Mutating a nanobody against a YopX domain protein

The target is a YopX protein domain-containing protein: MEFKIWDNANKIMYHNAELIDDDKWNFGRLHHNIHCTTCVTVGKVDKNNNNIFTFDMLEIDGLMFYVDEIIDGVANIRGLNANIVESLANFDSKDIKIIGSYLELE

The starting nanobody, numbered sequentially along its chain: QVQLQESGGGLVQAGGSLRLSCAASERSDLILAVGWFRQGPGKEREFAAAISTIRDSTYYADSVKGRFTISRDNDKNTVYLQMNSLKPDDTAVYYCAAGQVLRLRDLPDINRVDYWGQGTQVTVSS

The predicted pose of the binder on its target:
Amino acid sequence: MEFKIWDNANKIMYHNAELIDDDKWNFGRLHHNIHCTTCVTVGKVDKNNNNIFTFDMLEIDGLMFYVDEIIDGVANIRGLNANIVESLANFDSKDIKIIGSYLELE
Amino acid sequence: QVQLQESGGGLVQAGGSLRLSCAASERSDLILAVGWFRQGPGKEREFAAAISTIRDSTYYADSVKGRFTISRDNDKNTVYLQMNSLKPDDTAVYYCAAGQVLRLRDLPDINRVDYWGQGTQVTVSS
Repeated sequence: MEFKIWDNANKIMYHNAELIDDDKWNFGRLHHNIHCTTCVTVGKVDKNNNNIFTFDMLEIDGLMFYVDEIIDGVANIRGLNANIVESLANFDSKDIKIIGSYLELE
Repeated sequence: QVQLQESGGGLVQAGGSLRLSCAASERSDLILAVGWFRQGPGKEREFAAAISTIRDSTYYADSVKGRFTISRDNDKNTVYLQMNSLKPDDTAVYYCAAGQVLRLRDLPDINRVDYWGQGTQVTVSS
């Protein structure tokens, strides 16, 4: 399973975090670090065939969402500016654009 | 399509103040940052300040930090640049800029700007 890990203390997104294994960091140390948030694939791709992760920011039909939790095998998305919750499964991959990660929003 | 219109430029004595406004023609969920760039005579366009449309956080170029303040009025789709303690070196065309950037420190990259205003002239005389 592919993972991303956001290190909020250093403002670094570690990609392919499952493969990290060096003198300072490995997946376990990053995953359990109190400053880090682990993002997981949701089993769906965007219009550019990139894997969608939890906490990704998505543009869909001129609106902005972020990916929250996976419930019963389905990821929910939440409106950035509105109190809207939708199932990501309701949207076609060709209509979804990954903008980045909600965790990087400043 | 969003259009940005600057106003508030003009001629001012050194040490004076001006307040620039940038009005957006419509609200857009896709605009995550708004800011100001400036271009002095014979110089490249350079970043001055930015504000998040989501979190109201701000980011400033070192050359204006402490003298300029960026703010916004969400009800009017308007961003302001309060410029105090103006110097002749602040003379420039000031451009409103908007983009879909998550981190404000990325807006200074001119390639990250999605919408530009037409500019307003600020002239600071000694």

All structures and binding effects here are computed, not measured.

Q: Suppose serine 57 to proline (CDR2) and leucine 102 to threonine (CDR3) are introduced into the binder. Both original residues hydrogen-bond to the backbone of target Glu106, and the leucine also rests against target Met57, Gly100 and Leu105. What happens to predicted binding?

A: It weakens, so the starting design remains the parent. No reliable pose emerges. Proline lacks serine's hydroxyl and threonine offers less hydrophobic surface than leucine, so either could be responsible.

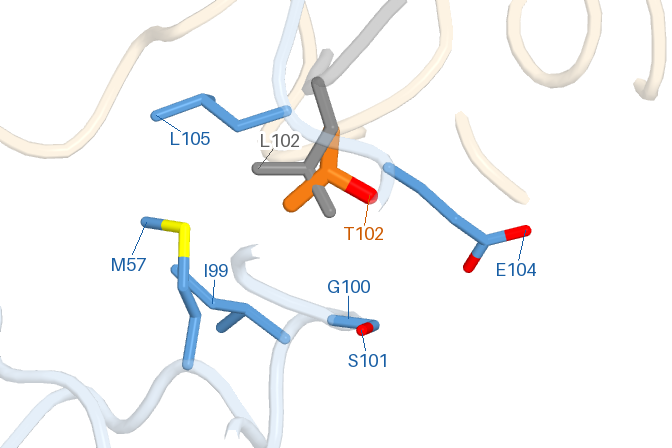
Leucine 102 to threonine near target Met57, Gly100 and Leu105, with the old side chain gray, the new one orange and target residues blue. Here and below, any dashes link polar atoms that lie close in one sampled model; the text goes by what most predictions agree on, which may be fewer bonds.

Q: The next mutant combines isoleucine 54 to serine, aspartate 56 to glutamate and proline 108 to serine. Only the isoleucine has steady contacts, with target Leu80 and Leu105. Do these mutations raise predicted binding?

A: They do, greatly, and this becomes the parent. Ser54 just grazes target Asn81 and Leu105, while Glu56 and Ser108 make no lasting contact. Binder Arg55 gains a hydrogen bond to target Tyr102, though binder Arg105 loses its salt bridge to Glu106. The loops may settle differently, but no single mutation can be credited.

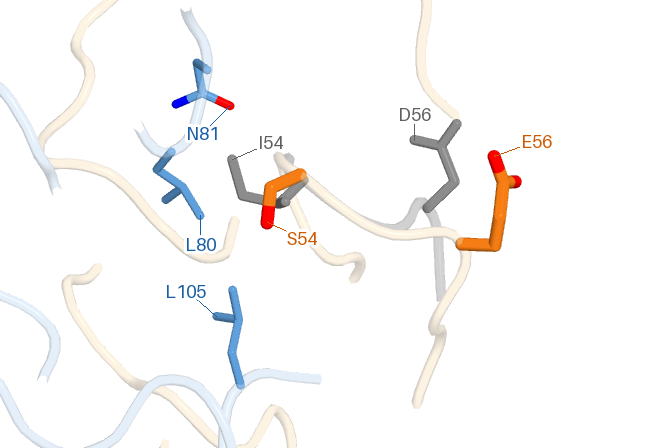
Isoleucine 54 to serine and aspartate 56 to glutamate, with target Leu80, Asn81 and Leu105.

Q: Binder Gln100 lies against target Met64 and Ile99, and binder Leu102 against target Met57, Gly100, Glu104 and Leu105. Is predicted binding preserved with glutamine 100 to arginine and leucine 102 to lysine?

A: No, it is sharply reduced, and the parent stays. The mutant finds no convincing pose, plausibly because positive charges are costly to bury against this largely nonpolar patch.

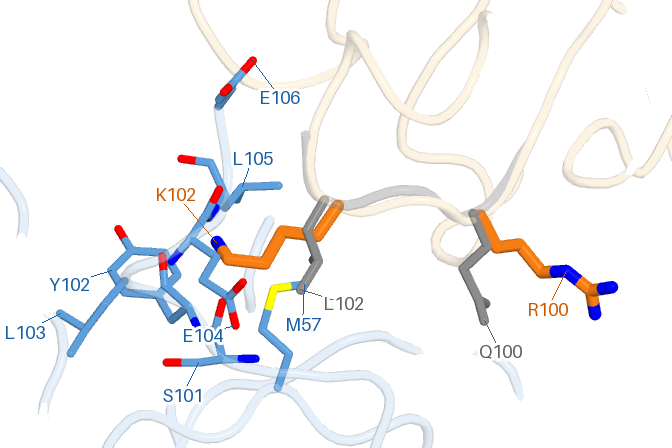
Leucine 102 to lysine and glutamine 100 to arginine, overlaid on the parent's pose near target Met57, Glu104 and Leu105.

Q: Take serine 28 to aspartate and arginine 55 to lysine. The CDR1 serine has no steady contact, while the arginine hydrogen-bonds to target Tyr102 and leans on Glu106. Is modelled binding stronger or weaker?

A: Neither; it is about equal, and the parent is kept. Asp28 stays off the target. Lys55 gives up Tyr102 but lies against Leu105 and Glu106, so one long, positive side chain seems able to replace another.

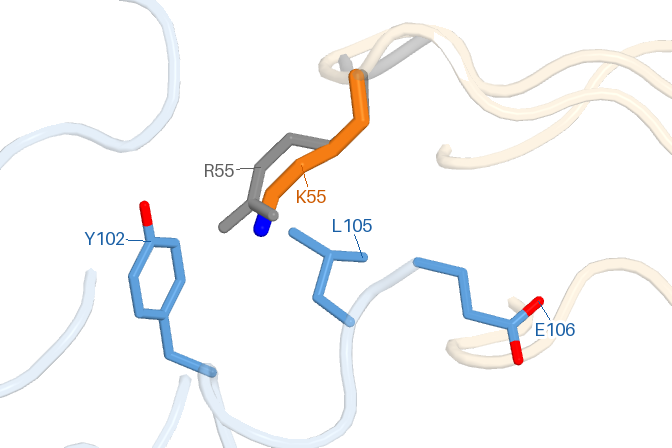
Arginine 55 to lysine, with target Tyr102, Leu105 and Glu106.

Q: In CDR1, binder Leu30 touches target Glu59 and Gly62, while in CDR2 Ser54 brushes target Asn81 and Leu105. Do leucine 30 to aspartate and serine 54 to isoleucine weaken or strengthen predicted binding?

A: They weaken it severely, leaving no trustworthy pose, and are dropped. The starting design accommodates Ile54, so suspicion falls on Asp30, whose negative charge would sit beside target Glu59.

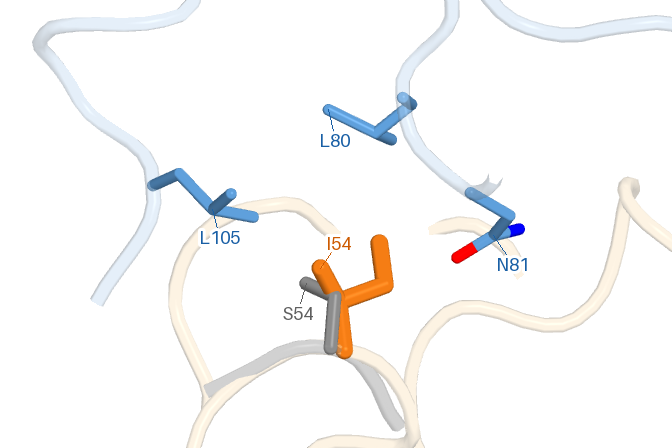
Serine 54 to isoleucine, with target Leu80, Asn81 and Leu105.

Q: Would glutamine 100 to phenylalanine and arginine 103 to histidine disrupt binding? The glutamine contacts target Met64 and Ile99. The arginine forms a salt bridge with target Glu104, hydrogen-bonds to the Lys11 backbone and touches Glu106.

A: Yes, predicted binding is badly disrupted, and the parent stands. No dependable pose is found. Histidine, shorter and mostly neutral, probably cannot keep the salt bridge, and phenylalanine may be too bulky.

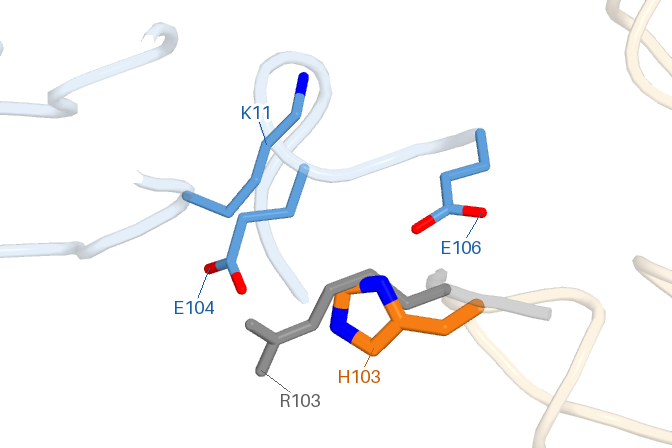
Arginine 103 to histidine, with target Lys11, Glu104 and Glu106.

Q: Suppose valine 34 to methionine and serine 54 to isoleucine are introduced. The valine makes no regular contact, and the serine only skims target Asn81 and Leu105. What happens to predicted binding?

A: Little changes, so neither is kept. Met34 stays clear of the target, and Ile54 nestles against Leu80 and Leu105. That gain may be offset as binder Arg55 and Ser57 lose their hydrogen bonds to the target. Serine at 54 thus seems unnecessary for the earlier improvement.

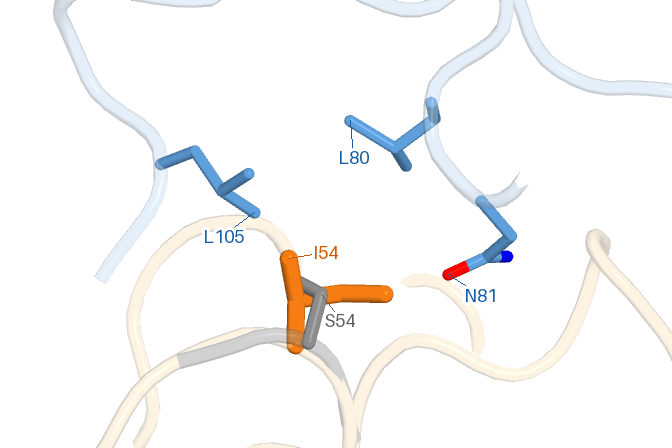
Serine 54 to isoleucine beside target Leu80, Asn81 and Leu105.

Q: Binder Arg55 engages target Tyr102 and Glu106, while Ile110 in CDR3 has no steady contact. Do arginine 55 to lysine and isoleucine 110 to glutamate raise predicted binding?

A: They do, and the mutant becomes the parent. Lys55 hydrogen-bonds to the backbone of target Leu105 and rests on Leu105 and Glu106. Glu110 makes no lasting contact. Since the lysine brought no gain when paired with Asp28, the glutamate may help indirectly, but the contacts do not show how.

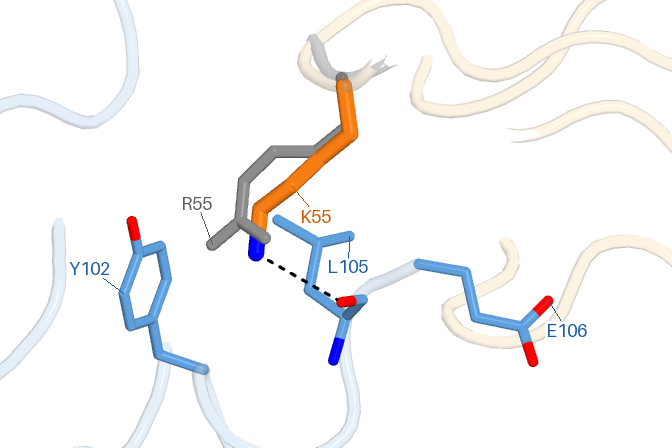
Arginine 55 to lysine beside target Tyr102, Leu105 and Glu106.

Q: Binder Asp29 sits against target Leu63 and Met64 and hydrogen-bonds to Asn81 and the Met64 backbone. Binder Ser57 touches target Glu106. Is predicted binding preserved with aspartate 29 to histidine and serine 57 to glutamate?

A: No, it falls steeply, and the parent is unchanged. The mutant has no credible pose. A histidine ring may not fit the aspartate's hydrogen bonds, and Glu57 would bring like charge up to target Glu106.

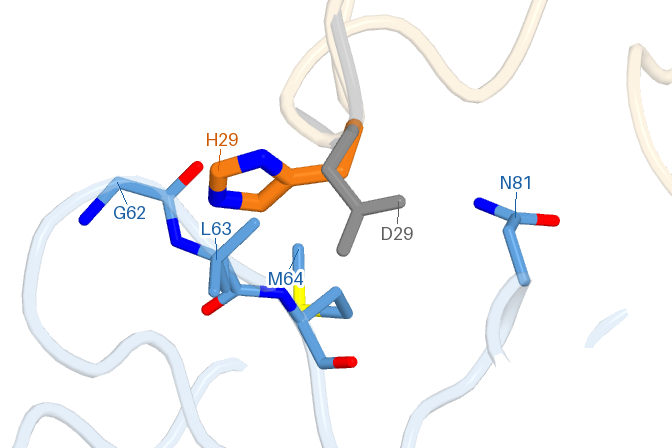
Aspartate 29 to histidine, overlaid on the parent's pose near target Leu63, Met64 and Asn81.

Q: Consider leucine 102 to isoleucine and arginine 103 to serine. The leucine contacts target Met57, Gly100 and Leu105, and the arginine pairs with target Glu104 and touches Glu106. Is modelled binding stronger or weaker?

A: Weaker, so both are discarded. Ile102 keeps the leucine's contacts and adds target Ile99 and Glu104. Ser103 hydrogen-bonds to Glu106, but the salt bridge is gone. That loss may matter, as may isoleucine's different branching.

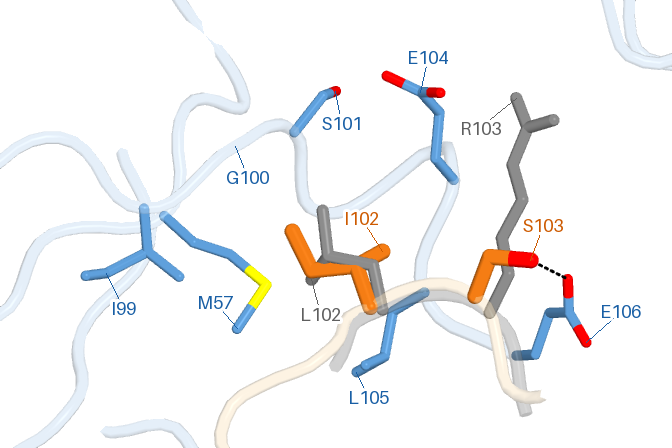
Leucine 102 to isoleucine and arginine 103 to serine, with target Met57, Ile99, Glu104 and Glu106.

Q: Do serine 57 to tyrosine and leucine 102 to aspartate weaken or strengthen predicted binding? The serine lies against target Glu106, and the leucine covers target Met57, Gly100 and Leu105.

A: They weaken it greatly and are not retained. No reliable pose remains. Aspartate probably puts a charge where the target needs a hydrophobic group, and tyrosine may crowd Glu106.

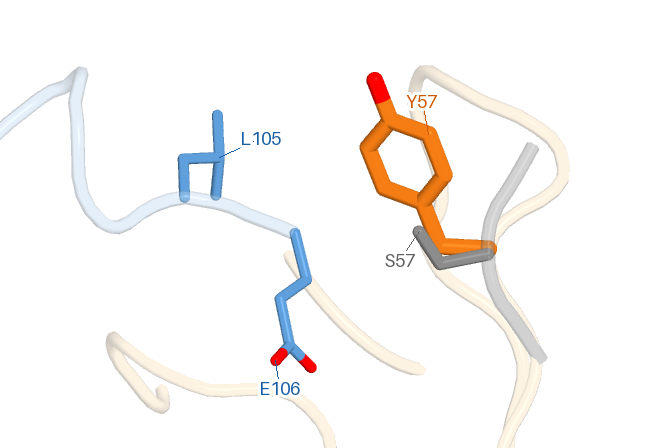
Serine 57 to tyrosine, overlaid on the parent's pose near target Leu105 and Glu106.

Q: Binder Ser52 hydrogen-bonds to the backbone of target Glu106, and Ser54 lightly touches target Asn81 and Leu105. Would serine 52 to glycine and serine 54 to isoleucine disrupt binding?

A: No, they enhance predicted binding, giving a new parent. Gly52 hardly meets Glu106, but Ile54 settles on Leu80 and Leu105. Binder Leu32 also reaches Leu105, and Lys55 hydrogen-bonds to the backbone of target Tyr102. Ile54 gave no gain in its earlier pairings, so glycine may provide the room or flexibility that lets CDR2 use it.

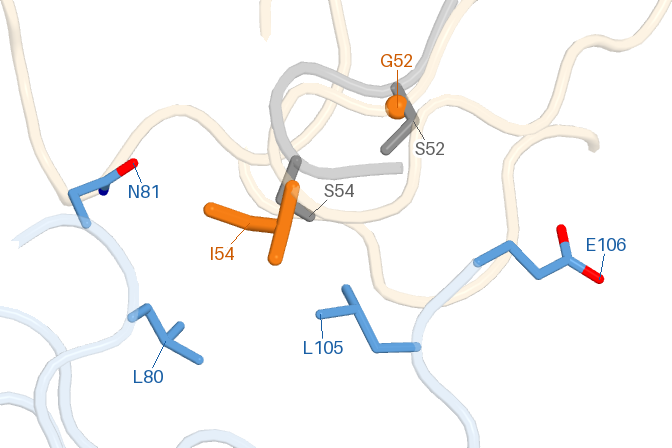
Serine 54 to isoleucine and serine 52 to glycine, with target Leu80, Asn81, Leu105 and Glu106.

Q: Suppose aspartate 29 to serine and isoleucine 54 to phenylalanine are introduced. The aspartate engages target Leu63, Met64 and Asn81, and the isoleucine target Leu80 and Leu105. What happens to predicted binding?

A: It weakens, and the parent stays. Ser29 keeps only the hydrogen bond to the Met64 backbone. Phe54 touches Leu80 and Asn81 but leaves Leu105, and binder Lys55 and Ser57 lose hydrogen bonds to the target. Serine may be too short, and the ring may displace CDR2.

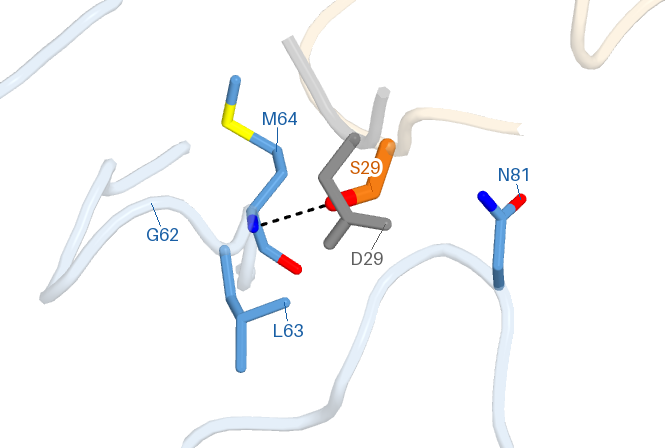
Aspartate 29 to serine, with target Leu63, Met64 and Asn81.

Q: Binder Leu30 rests on target Glu59, and binder Leu102 on target Met57, Gly100 and Leu105. Do leucine 30 to lysine and leucine 102 to phenylalanine raise predicted binding?

A: They don't; they lower it and are dropped. Lys30 forms a salt bridge with Glu59 and touches Met64, while Phe102 spreads onto target Ile99, Ser101 and Glu104. Binder Gln100 loses Ile99, so the ring may crowd its neighbor, but the added contacts leave the decline largely unexplained.

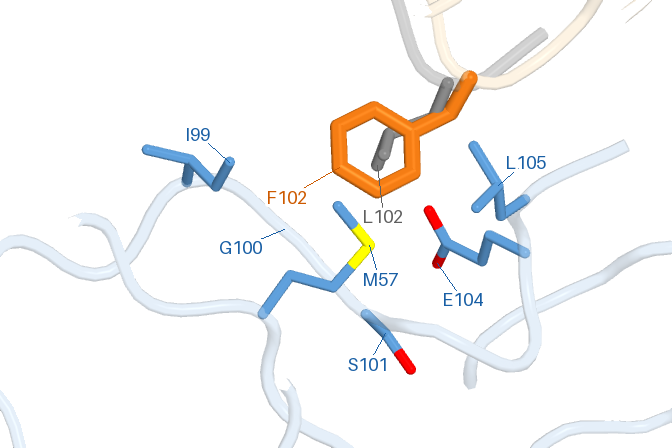
Leucine 102 to phenylalanine, with target Met57, Ile99, Gly100 and Leu105.

Q: Is predicted binding preserved with serine 28 to aspartate, glycine 52 to serine and aspartate 109 to asparagine? Of the original residues, only the glycine meets the target, grazing Glu106.

A: No, it is reduced, and the parent is kept. Ser52 likewise grazes Glu106, and the others make no steady contact. Binder Leu32 loses target Leu105 and Lys55 loses target Tyr102, undoing gains that arrived with glycine. This supports a role for Gly52 without isolating it.

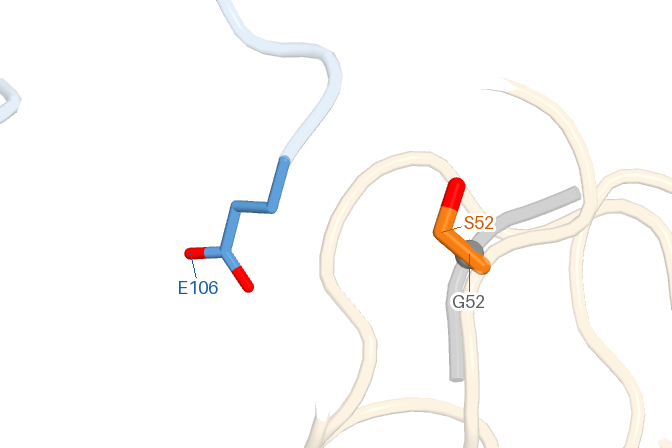
Glycine 52 to serine, with target Glu106.

Q: Binder Leu32 and Leu102 both lie on target Met57 and Leu105, and Leu102 also meets Gly100. With leucine 32 to phenylalanine and leucine 102 to isoleucine, is modelled binding stronger or weaker?

A: Weaker, so the parent stands. Phe32 extends to target Met64, Leu80 and Ile99, while Ile102 trades Gly100 for Glu104 and binder Gln100 loses Ile99. Shape seems to matter more here than added hydrophobic bulk.

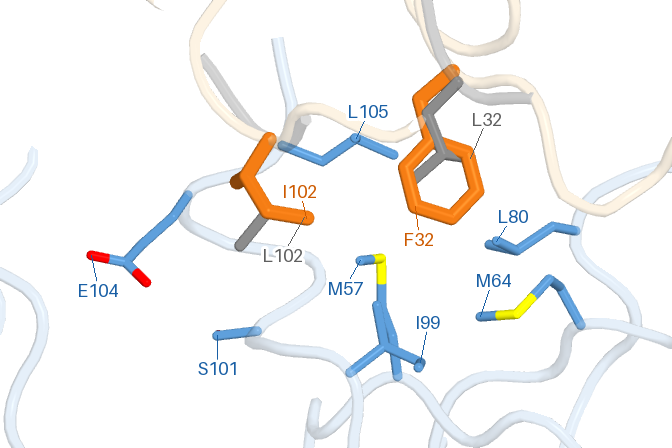
Leucine 102 to isoleucine and leucine 32 to phenylalanine, with target Met57, Met64, Leu80, Ile99 and Leu105.

The best design carries serine 52 to glycine, arginine 55 to lysine, aspartate 56 to glutamate, proline 108 to serine and isoleucine 110 to glutamate, with Ile54 restored. It has a confidently modelled interface and is predicted to bind far better than the start.

Its sequence is: QVQLQESGGGLVQAGGSLRLSCAASERSDLILAVGWFRQGPGKEREFAAAIGTIKESTYYADSVKGRFTISRDNDKNTVYLQMNSLKPDDTAVYYCAAGQVLRLRDLSDENRVDYWGQGTQVTVSS

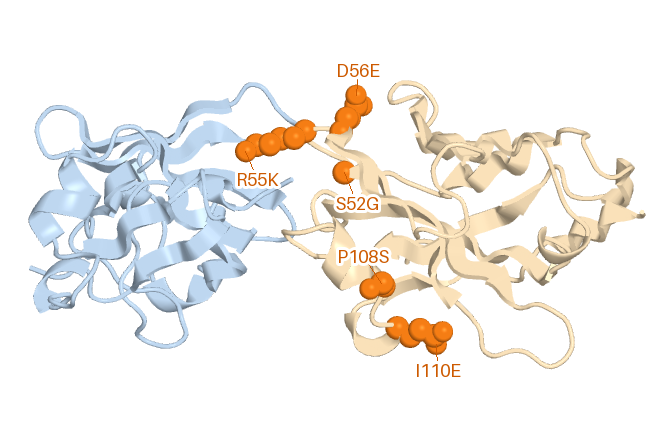
The final complex, with the target pale blue, the binder pale orange and side chains that differ from the start as orange spheres.

The predictions favor a binder that covers the target's nonpolar Met57, Leu80, Ile99 and Leu105 while hydrogen-bonding to its backbone around Glu106. On the binder, that means leucines at 32 and 102, glutamine at 100, and isoleucine at 54 paired with glycine at 52. The backbones of binder Leu102 and Leu104 hold target Glu106, helped by a small serine at 57. Long, positive side chains suit binder positions 55 and 103 beside this acidic stretch, while Asp29 secures target Met64 and Asn81 and Leu30 rests on Glu59.

Although every mutation is tested in combination, the predictions argue against charge at binder positions 100 and 102, acids at 30 and 57, and aromatic rings at 32, 54, 57, 100 and 102. Every mutant that replaces Leu102 or Asp29 fares worse, and extra contacts alone do not ensure stronger predicted binding.